A binder at this site has to deal with greasy and charged chemistry side by side. The target, a DUF721 domain-containing protein from a Patescibacteria bacterium, presents helices on which hydrocarbon side chains lie among acids, bases and amides, and covering the former risks stripping water from the latter.

Target sequence: MFEPISRIISKRADRFSFKREILAVEVCQIWPKIIARLFNKETVDYTKALSFRDGVLIVRVQSPALMQEFQIENENIIASLNREARKNIIQKIIYKM

Starting nanobody (VHH), numbered sequentially along the chain rather than by an antibody scheme: QVQLQESGGGLVQAGDSLRLSCTTSGSIDRINSLGWFRQAPGEEREFGASIFSSGSTYYADSVKGRFTISRDNAKNTVYLQMNSLKAEDTAVYYCAASERLRATSLSEYGYWGQGTQVTVSS

The predicted pose of the binder on its target:
């Protein structure tokens, strides 16, 4: 009977480095879910989560009007992201054009 | 998983005031918009007012200036204060909730109460 590869990797991974990489992937995957929920699916198409490190999520936004809306709702967006992640790990979002 | 319960409806005279209440329960952490809609006999359900998690509000033109939406987060309750009531305000009033940040239309609301009847006589 084979042990799952995911289980073997977990047992042997550097715990801090591996967790950081997994967290960044999870956070960037959460972004489109939350934007679709808070705004709509069309809005997702104008955004892209680029990276997450040290509590900072970087997002590209292809609309000046959306940039303004996201700044107004920034605290609510952060709260929704953290609720979905079930951790208080996102501290700041940097929006880029 | 979100439950909404309206109360405070009834029969009033034109010119009177009435306050509706809606208690919310269940998985309310995701709710960002709360609203009141109404449906007169033979008509479509129409938007009345919304209050958002930001604290801002939005009103349909037909009720602006006469109705006020507010909430008490400690009691998980949203209110609709209706002043200077008219016969055309007669309807079933529905409380509604949405995960959207600024929901102001029927299609944006996914959670509904059972409704409470308001009847305004001349």

Nothing was tested at the bench; all structures and effects on binding were computed.

At the start, the binder's CDR3 made most of the contacts. Glu99 formed a salt bridge with target Arg37, and Arg100 lay against target Phe39 and hydrogen-bonded to its backbone. Leu101 made a main-chain hydrogen bond with target Leu38 and packed against target Leu38, Phe39, Glu73 and Asn76. In CDR1, Arg30 paired with target Glu84 but also pressed against the like-charged target Arg37.

## Step 1: S54H, R100N and L101F

The swaps S54H, R100N and L101F came together, and the predicted outcome was a large gain of affinity. In CDR2, Ser54 had only grazed target Asn76, whereas His54 hydrogen-bonded to target Glu73. Asn100 kept the bond to the target Phe39 backbone but packed against target Leu38. Phe101 retained the leucine's contacts and also reached target Ile77. Binder Arg30 meanwhile left target Arg37 and Glu84 for Arg83. This step alone could not apportion the credit, and all three swaps went into the current lead.

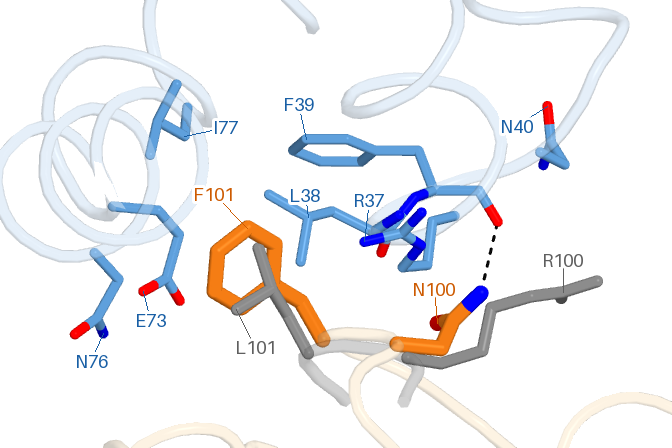
L101F and R100N beside target Leu38, Phe39, Glu73, Asn76 and Ile77, with old side chains gray, new ones orange and target residues blue. In every panel, a dashed line is a polar contact in that particular model; some don't hold up in repeat predictions, and the text doesn't count them.

## Step 2: F101M

In the models, F101M appeared to compromise binding severely. Met101 preserved the main-chain bond and most of the packing but lost target Ile77, and binder Asn100 came off target Leu38. New polar contacts from binder Asp29, Ser53 and Arg102 did not compensate. A flexible thioether probably filled this space less well than a broad, rigid ring, and Phe101 stayed.

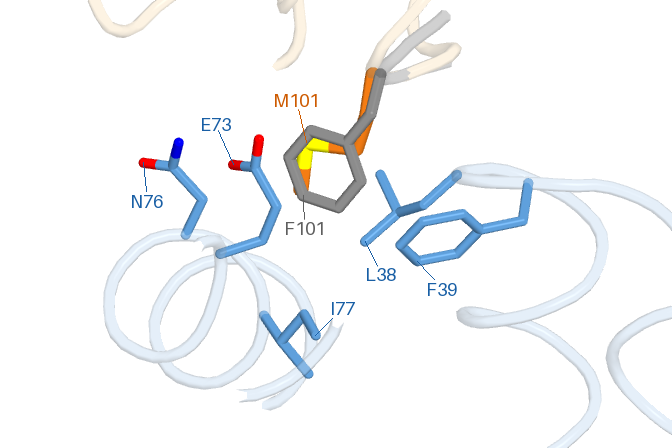
F101M among target Leu38, Phe39, Glu73, Asn76 and Ile77.

## Step 3: N100D

N100D greatly weakened predicted binding and was dropped. Asn100 had touched target Leu38 and bonded to the target Phe39 backbone, but the variant could not be placed reliably, so its contacts were unknown. Aspartate has nearly the same shape, which suggested that the trouble was its charge or the loss of the amide's hydrogen-bond donor.

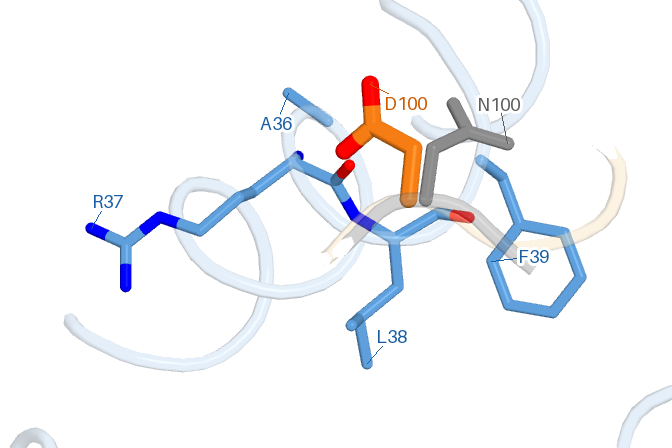
N100D laid onto the earlier design's pose, near target Ala36, Arg37, Leu38 and Phe39.

## Step 4: R30D and F101M

For R30D with F101M, the prediction was a large loss of affinity. An acid at binder position 30 might have relieved the repulsion from target Arg83, but no trustworthy pose emerged to show it. Since F101M had already been costly alone, the effect of Asp30 could not be read. Neither swap was kept.

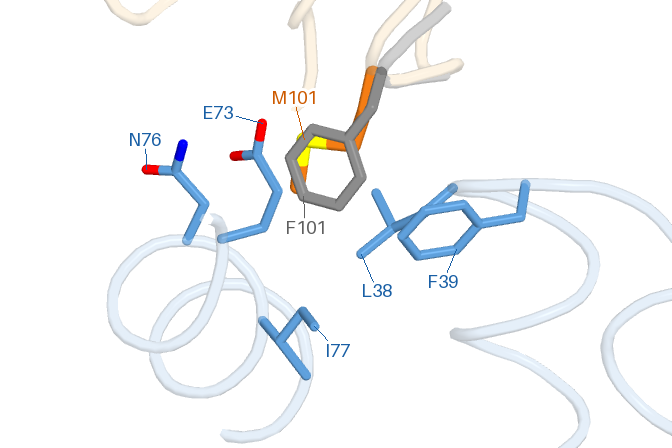
F101M with target Leu38, Phe39, Glu73, Asn76 and Ile77.

## Step 5: N100M

N100M appeared to boost modelled binding and joined the current lead. Met100 gave up the asparagine's hydrogen bond but packed against target Phe39 as well as Leu38, a natural setting for a nonpolar side chain. Binder Asp29 also gained a salt bridge with target Arg83, so the benefit may not have been entirely local.

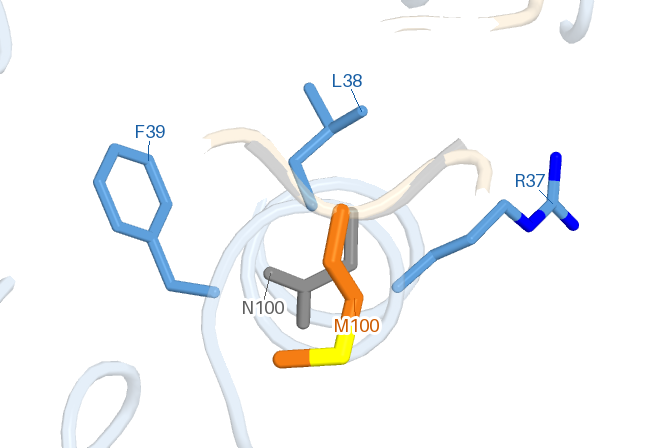
N100M beside target Arg37, Leu38 and Phe39.

## Step 6: R30Q and S53K

R30Q with S53K sharply weakened computed binding, and both were discarded. Arg30, by now back near target Arg37, became a neutral glutamine resting on target Arg83. Lys53, like the serine before it, only brushed target Glu73 and Asn76, while binder Asn32 gained a hydrogen bond to that asparagine. These contacts did not explain the loss.

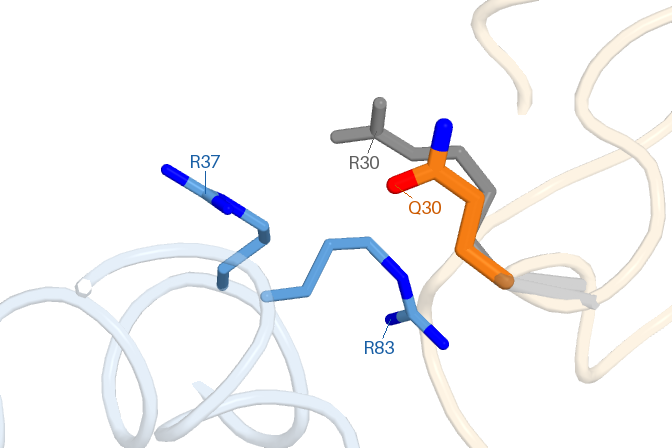
R30Q with target Arg37 and Arg83.

## Step 7: R30G, M100E and F101L

R30G, M100E and F101L together gave a large predicted loss of affinity. The binder adopted a different pose, in which Gly30 had no stable contact, Glu100 grazed target Tyr46, and Leu101 lay against target Glu42. The hold of positions 100 and 101 on target Leu38 and Phe39 was gone. A carboxylate would plausibly suit that patch poorly, though no swap was isolated here. The current lead stood.

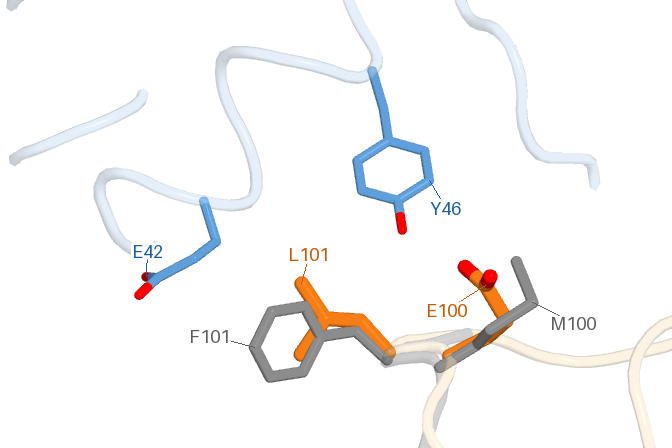
F101L and M100E near target Glu42 and Tyr46, with the old binder laid onto the new pose.

## Step 8: F101Y

By the calculation, F101Y appeared to compromise binding, and it was set aside. Tyr101 kept the main-chain bond and added hydrogen bonds to target Glu73 and Asn76, but it no longer packed against target Asn76 or Ile77. A hydroxyl must shed water to enter an interface, and its new bonds probably did not repay that cost and the lost packing.

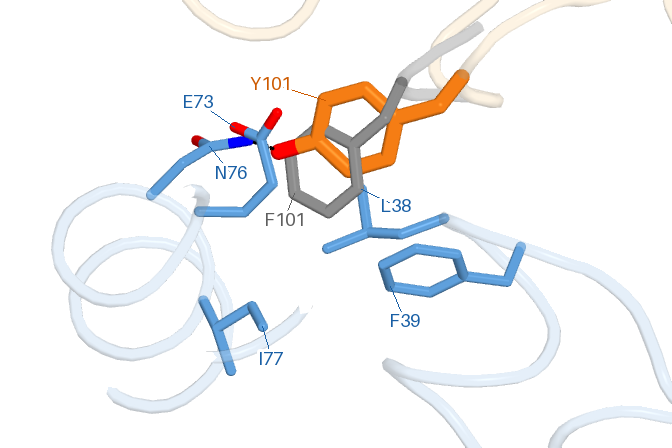
F101Y among target Leu38, Phe39, Glu73, Asn76 and Ile77.

## Step 9: D29T, S53K and E99S

D29T, S53K and E99S weakened predicted binding by a wide margin. Lys53 now paired with target Glu73, but Thr29 lost the salt bridge to target Arg83, and Ser99 lost the one to target Arg37. The pose shifted, taking binder Met100 from target Leu38 and Phe39 to Asn40. The acids may have helped hold the loops in register, although their effects could not be separated from the lysine's. None of the swaps was retained.

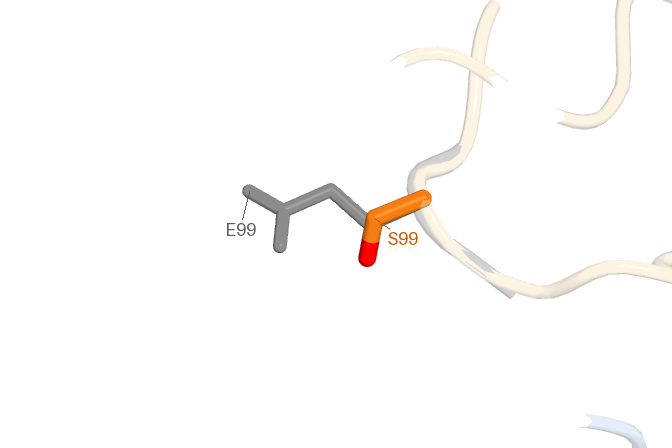
E99S with the old binder laid onto the new pose and no target residue close enough to draw.

## Step 10: F101I

For F101I, the computed outcome was a loss of affinity. Ile101 held the main-chain bond and still touched target Leu38, Phe39 and Glu73, but not Asn76 or Ile77, presumably because the short, branched side chain lacked the reach. Polar contacts gained by binder Asn32 and Arg102 did not make up the difference, so Phe101 remained.

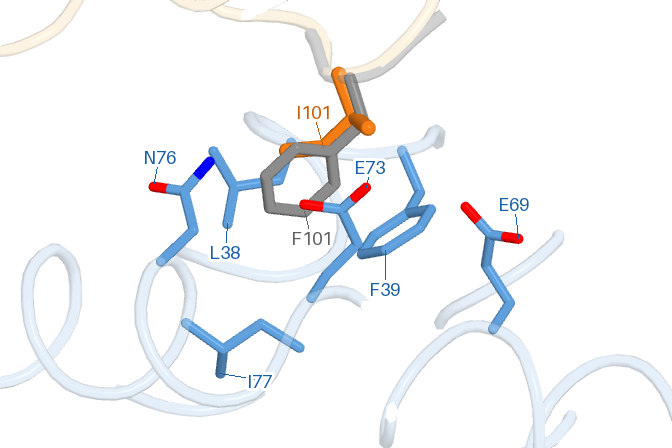
F101I with target Leu38, Phe39, Glu69, Glu73, Asn76 and Ile77.

## Step 11: R30K and S53N

R30K with S53N appeared to improve binding in the models, and both entered the current lead. Lys30 lightly touched target Arg83, without the arginine's close approach to target Arg37. Asn53 hydrogen-bonded to target Glu73, which the serine had scarcely reached. Reduced repulsion, the new bond or both may have helped, even though binder Asp29 lost its salt bridge with target Arg83.

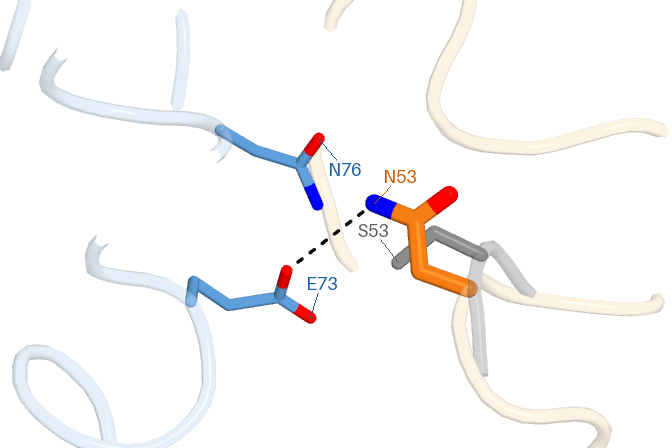
S53N beside target Glu73 and Asn76.

## Step 12: M100N

M100N left predicted binding about unchanged, and Met100 was kept. The asparagine traded packing on target Phe39 for a hydrogen bond to its backbone, while staying against target Leu38. Methionine's advantage in step 5 therefore seemed to depend on the surrounding sequence.

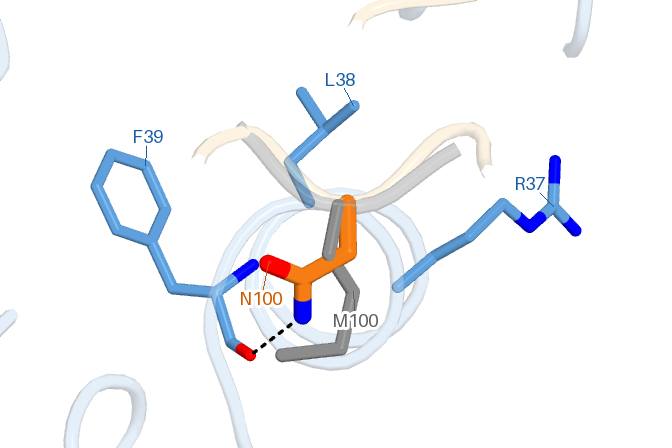
M100N beside target Arg37, Leu38 and Phe39.

## Step 13: F101Y

F101Y, tried on the updated lead, brought a large predicted loss of affinity and was rejected. Tyr101 again bonded to target Glu73 and Asn76 while giving up packing on Asn76 and Ile77. This time the pose also shifted, bringing CDR3 onto target Asn40. Binder Asn53 lost its bond to target Glu73, and binder His54 lost one it had been making to the target Ile72 backbone. Accommodating the hydroxyl apparently disturbed CDR2 as well.

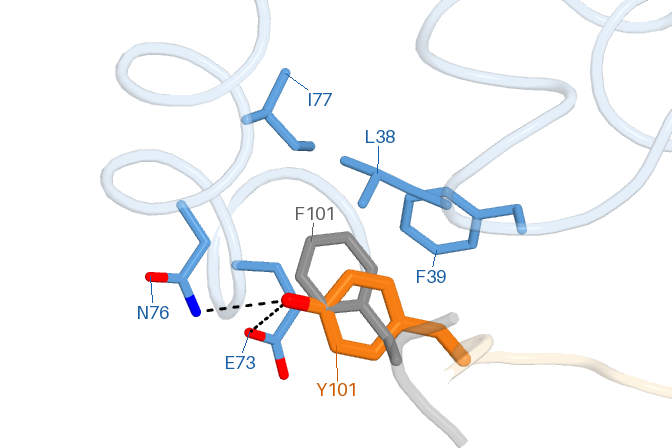
F101Y with target Leu38, Phe39, Glu73, Asn76 and Ile77.

## Step 14: R102Q

R102Q appeared to damage modelled binding badly, so the arginine stayed. In CDR3, Arg102 had only skimmed target Glu69, and Gln102 made no lasting contact, while binder Asp29 regained its bridge to target Arg83. The direct contacts hardly accounted for so large an effect. One possibility was the loss of longer-range attraction to target Glu69 and Glu73.

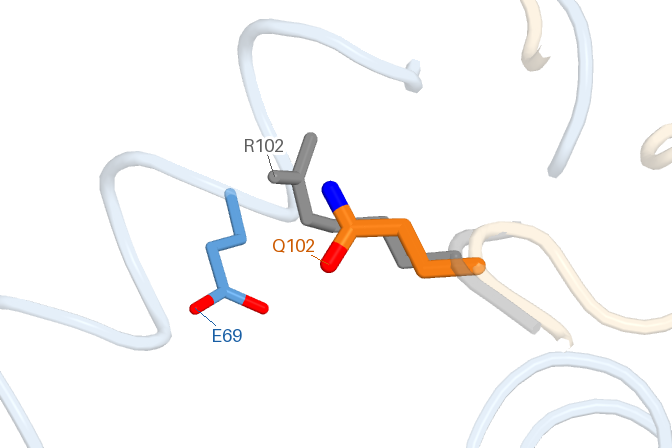
R102Q near target Glu69.

## Step 15: S56R

S56R strengthened predicted binding and was carried into the current lead. Ser56 in CDR2 had made no consistent contact, whereas Arg56 formed salt bridges with target Glu69 and Glu73. These acids lie about a helical turn apart, and a long side chain ending in a broad positive group seemed well suited to spanning them.

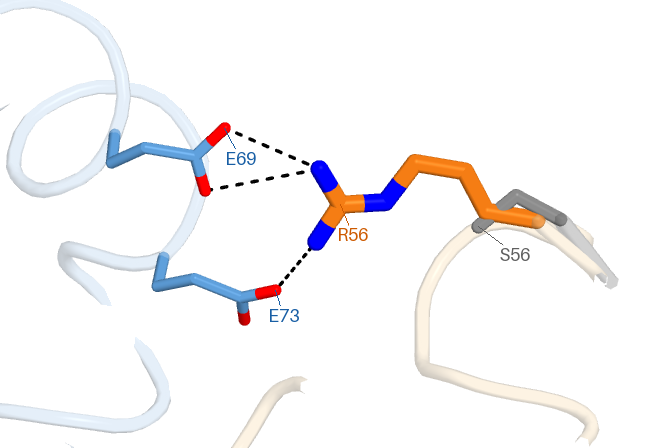
S56R with target Glu69 and Glu73.

## Step 16: E99Y, M100V and R102P

For E99Y, M100V and R102P together, the prediction was a steep loss of affinity, and the current lead stood. No dependable pose was found. The swaps removed the charges that had paired binder Glu99 with target Arg37 and, by this point, binder Arg102 with target Glu69. They also shortened the side chain lying on target Leu38 and Phe39, and proline may have distorted the loop. Any of these could have contributed.

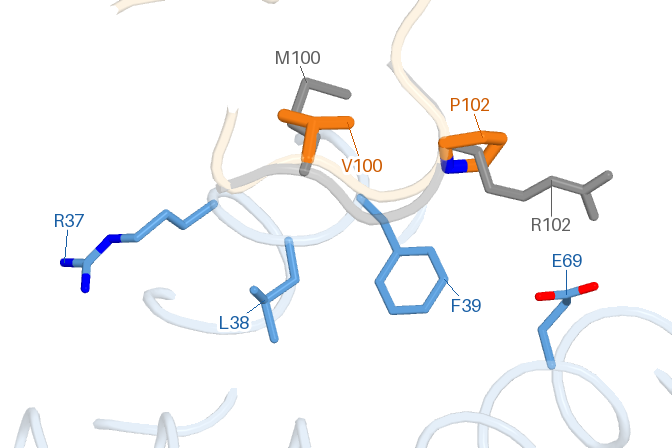
M100V and R102P laid onto the earlier design's pose, with target Arg37, Leu38, Phe39 and Glu69.

## Step 17: N32Y

N32Y appeared to impair computed binding and was not adopted. In CDR1, Asn32 had only brushed target Leu38 and Asn76. Tyr32 packed against both and hydrogen-bonded to target Ser80, while binder Lys30 lost packing on target Arg83. The richer local contacts left the result largely unexplained, unless fitting the ring came at its neighbours' expense.

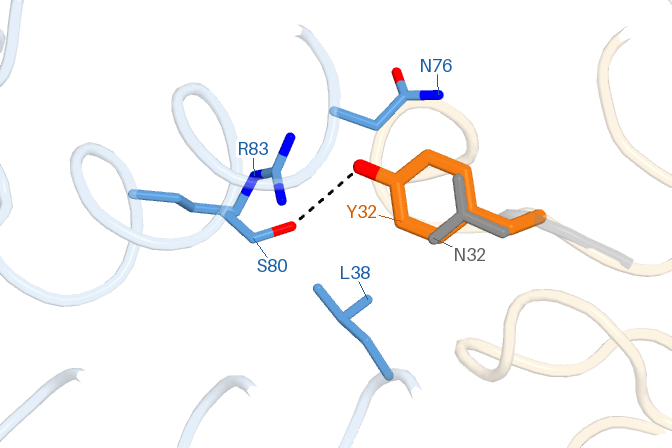
N32Y among target Leu38, Asn76, Ser80 and Arg83.

## Step 18: F101L

F101L greatly weakened predicted binding, and Phe101 was retained. Leu101 kept the main-chain bond but lost target Asn76 and Ile77. The hydrogen bonds from binder Asn53 and His54 went too, as did the packing of binder Met100 on target Phe39. This isolated reversal suggested that the ring supported the wider interface and had contributed to the gain in step 1.

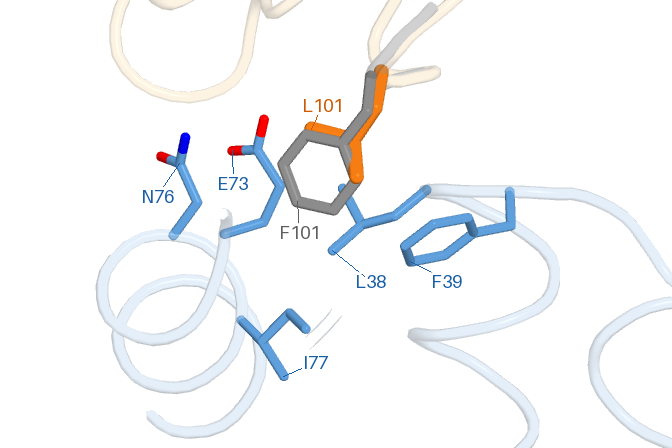
F101L among target Leu38, Phe39, Glu73, Asn76 and Ile77.

## The resulting design

The best design was the one from step 15, carrying R30K, S53N, S54H, S56R, R100M and L101F. It was predicted to bind far better than the start, with a confidently modelled interface.

Final sequence: QVQLQESGGGLVQAGDSLRLSCTTSGSIDKINSLGWFRQAPGEEREFGASIFNHGRTYYADSVKGRFTISRDNAKNTVYLQMNSLKAEDTAVYYCAASEMFRATSLSEYGYWGQGTQVTVSS

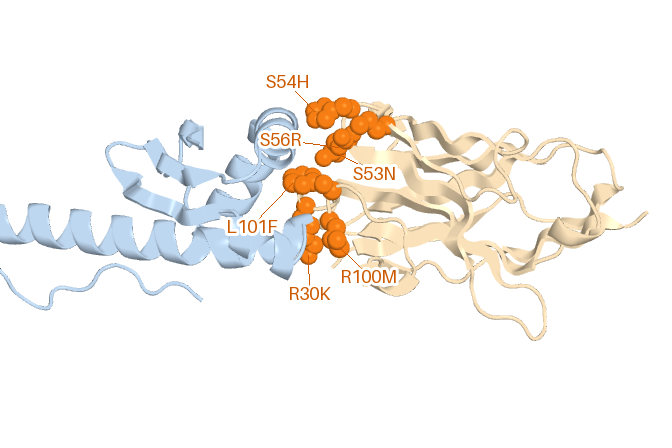
The whole final complex, with the target pale blue, the binder pale orange and the side chains that differ from the start as orange spheres.

## What this target wants

Above all, the predictions favored phenylalanine at binder position 101, bonded through its main chain to target Leu38 and packed against target Leu38, Phe39, Glu73, Asn76 and Ile77. Leucine, isoleucine, methionine and tyrosine all missed Ile77 and fared worse. Position 100 accepted a neutral residue lying on target Leu38, with methionine matching or bettering asparagine.

Around that core, the models favored complementary polar groups: Arg56 and Arg102 facing the target's acidic Glu69 and Glu73 patch, and Glu99 against target Arg37. Asn53 bonded to target Glu73, His54 bonded to the target Ile72 backbone, and Lys30 rested on target Arg83, although these three positions and position 99 were never changed alone.

The predictions argued against an acid at position 100, removing the charge at 102, tyrosine at 32, and any trade of the Phe101 packing for extra hydrogen bonds.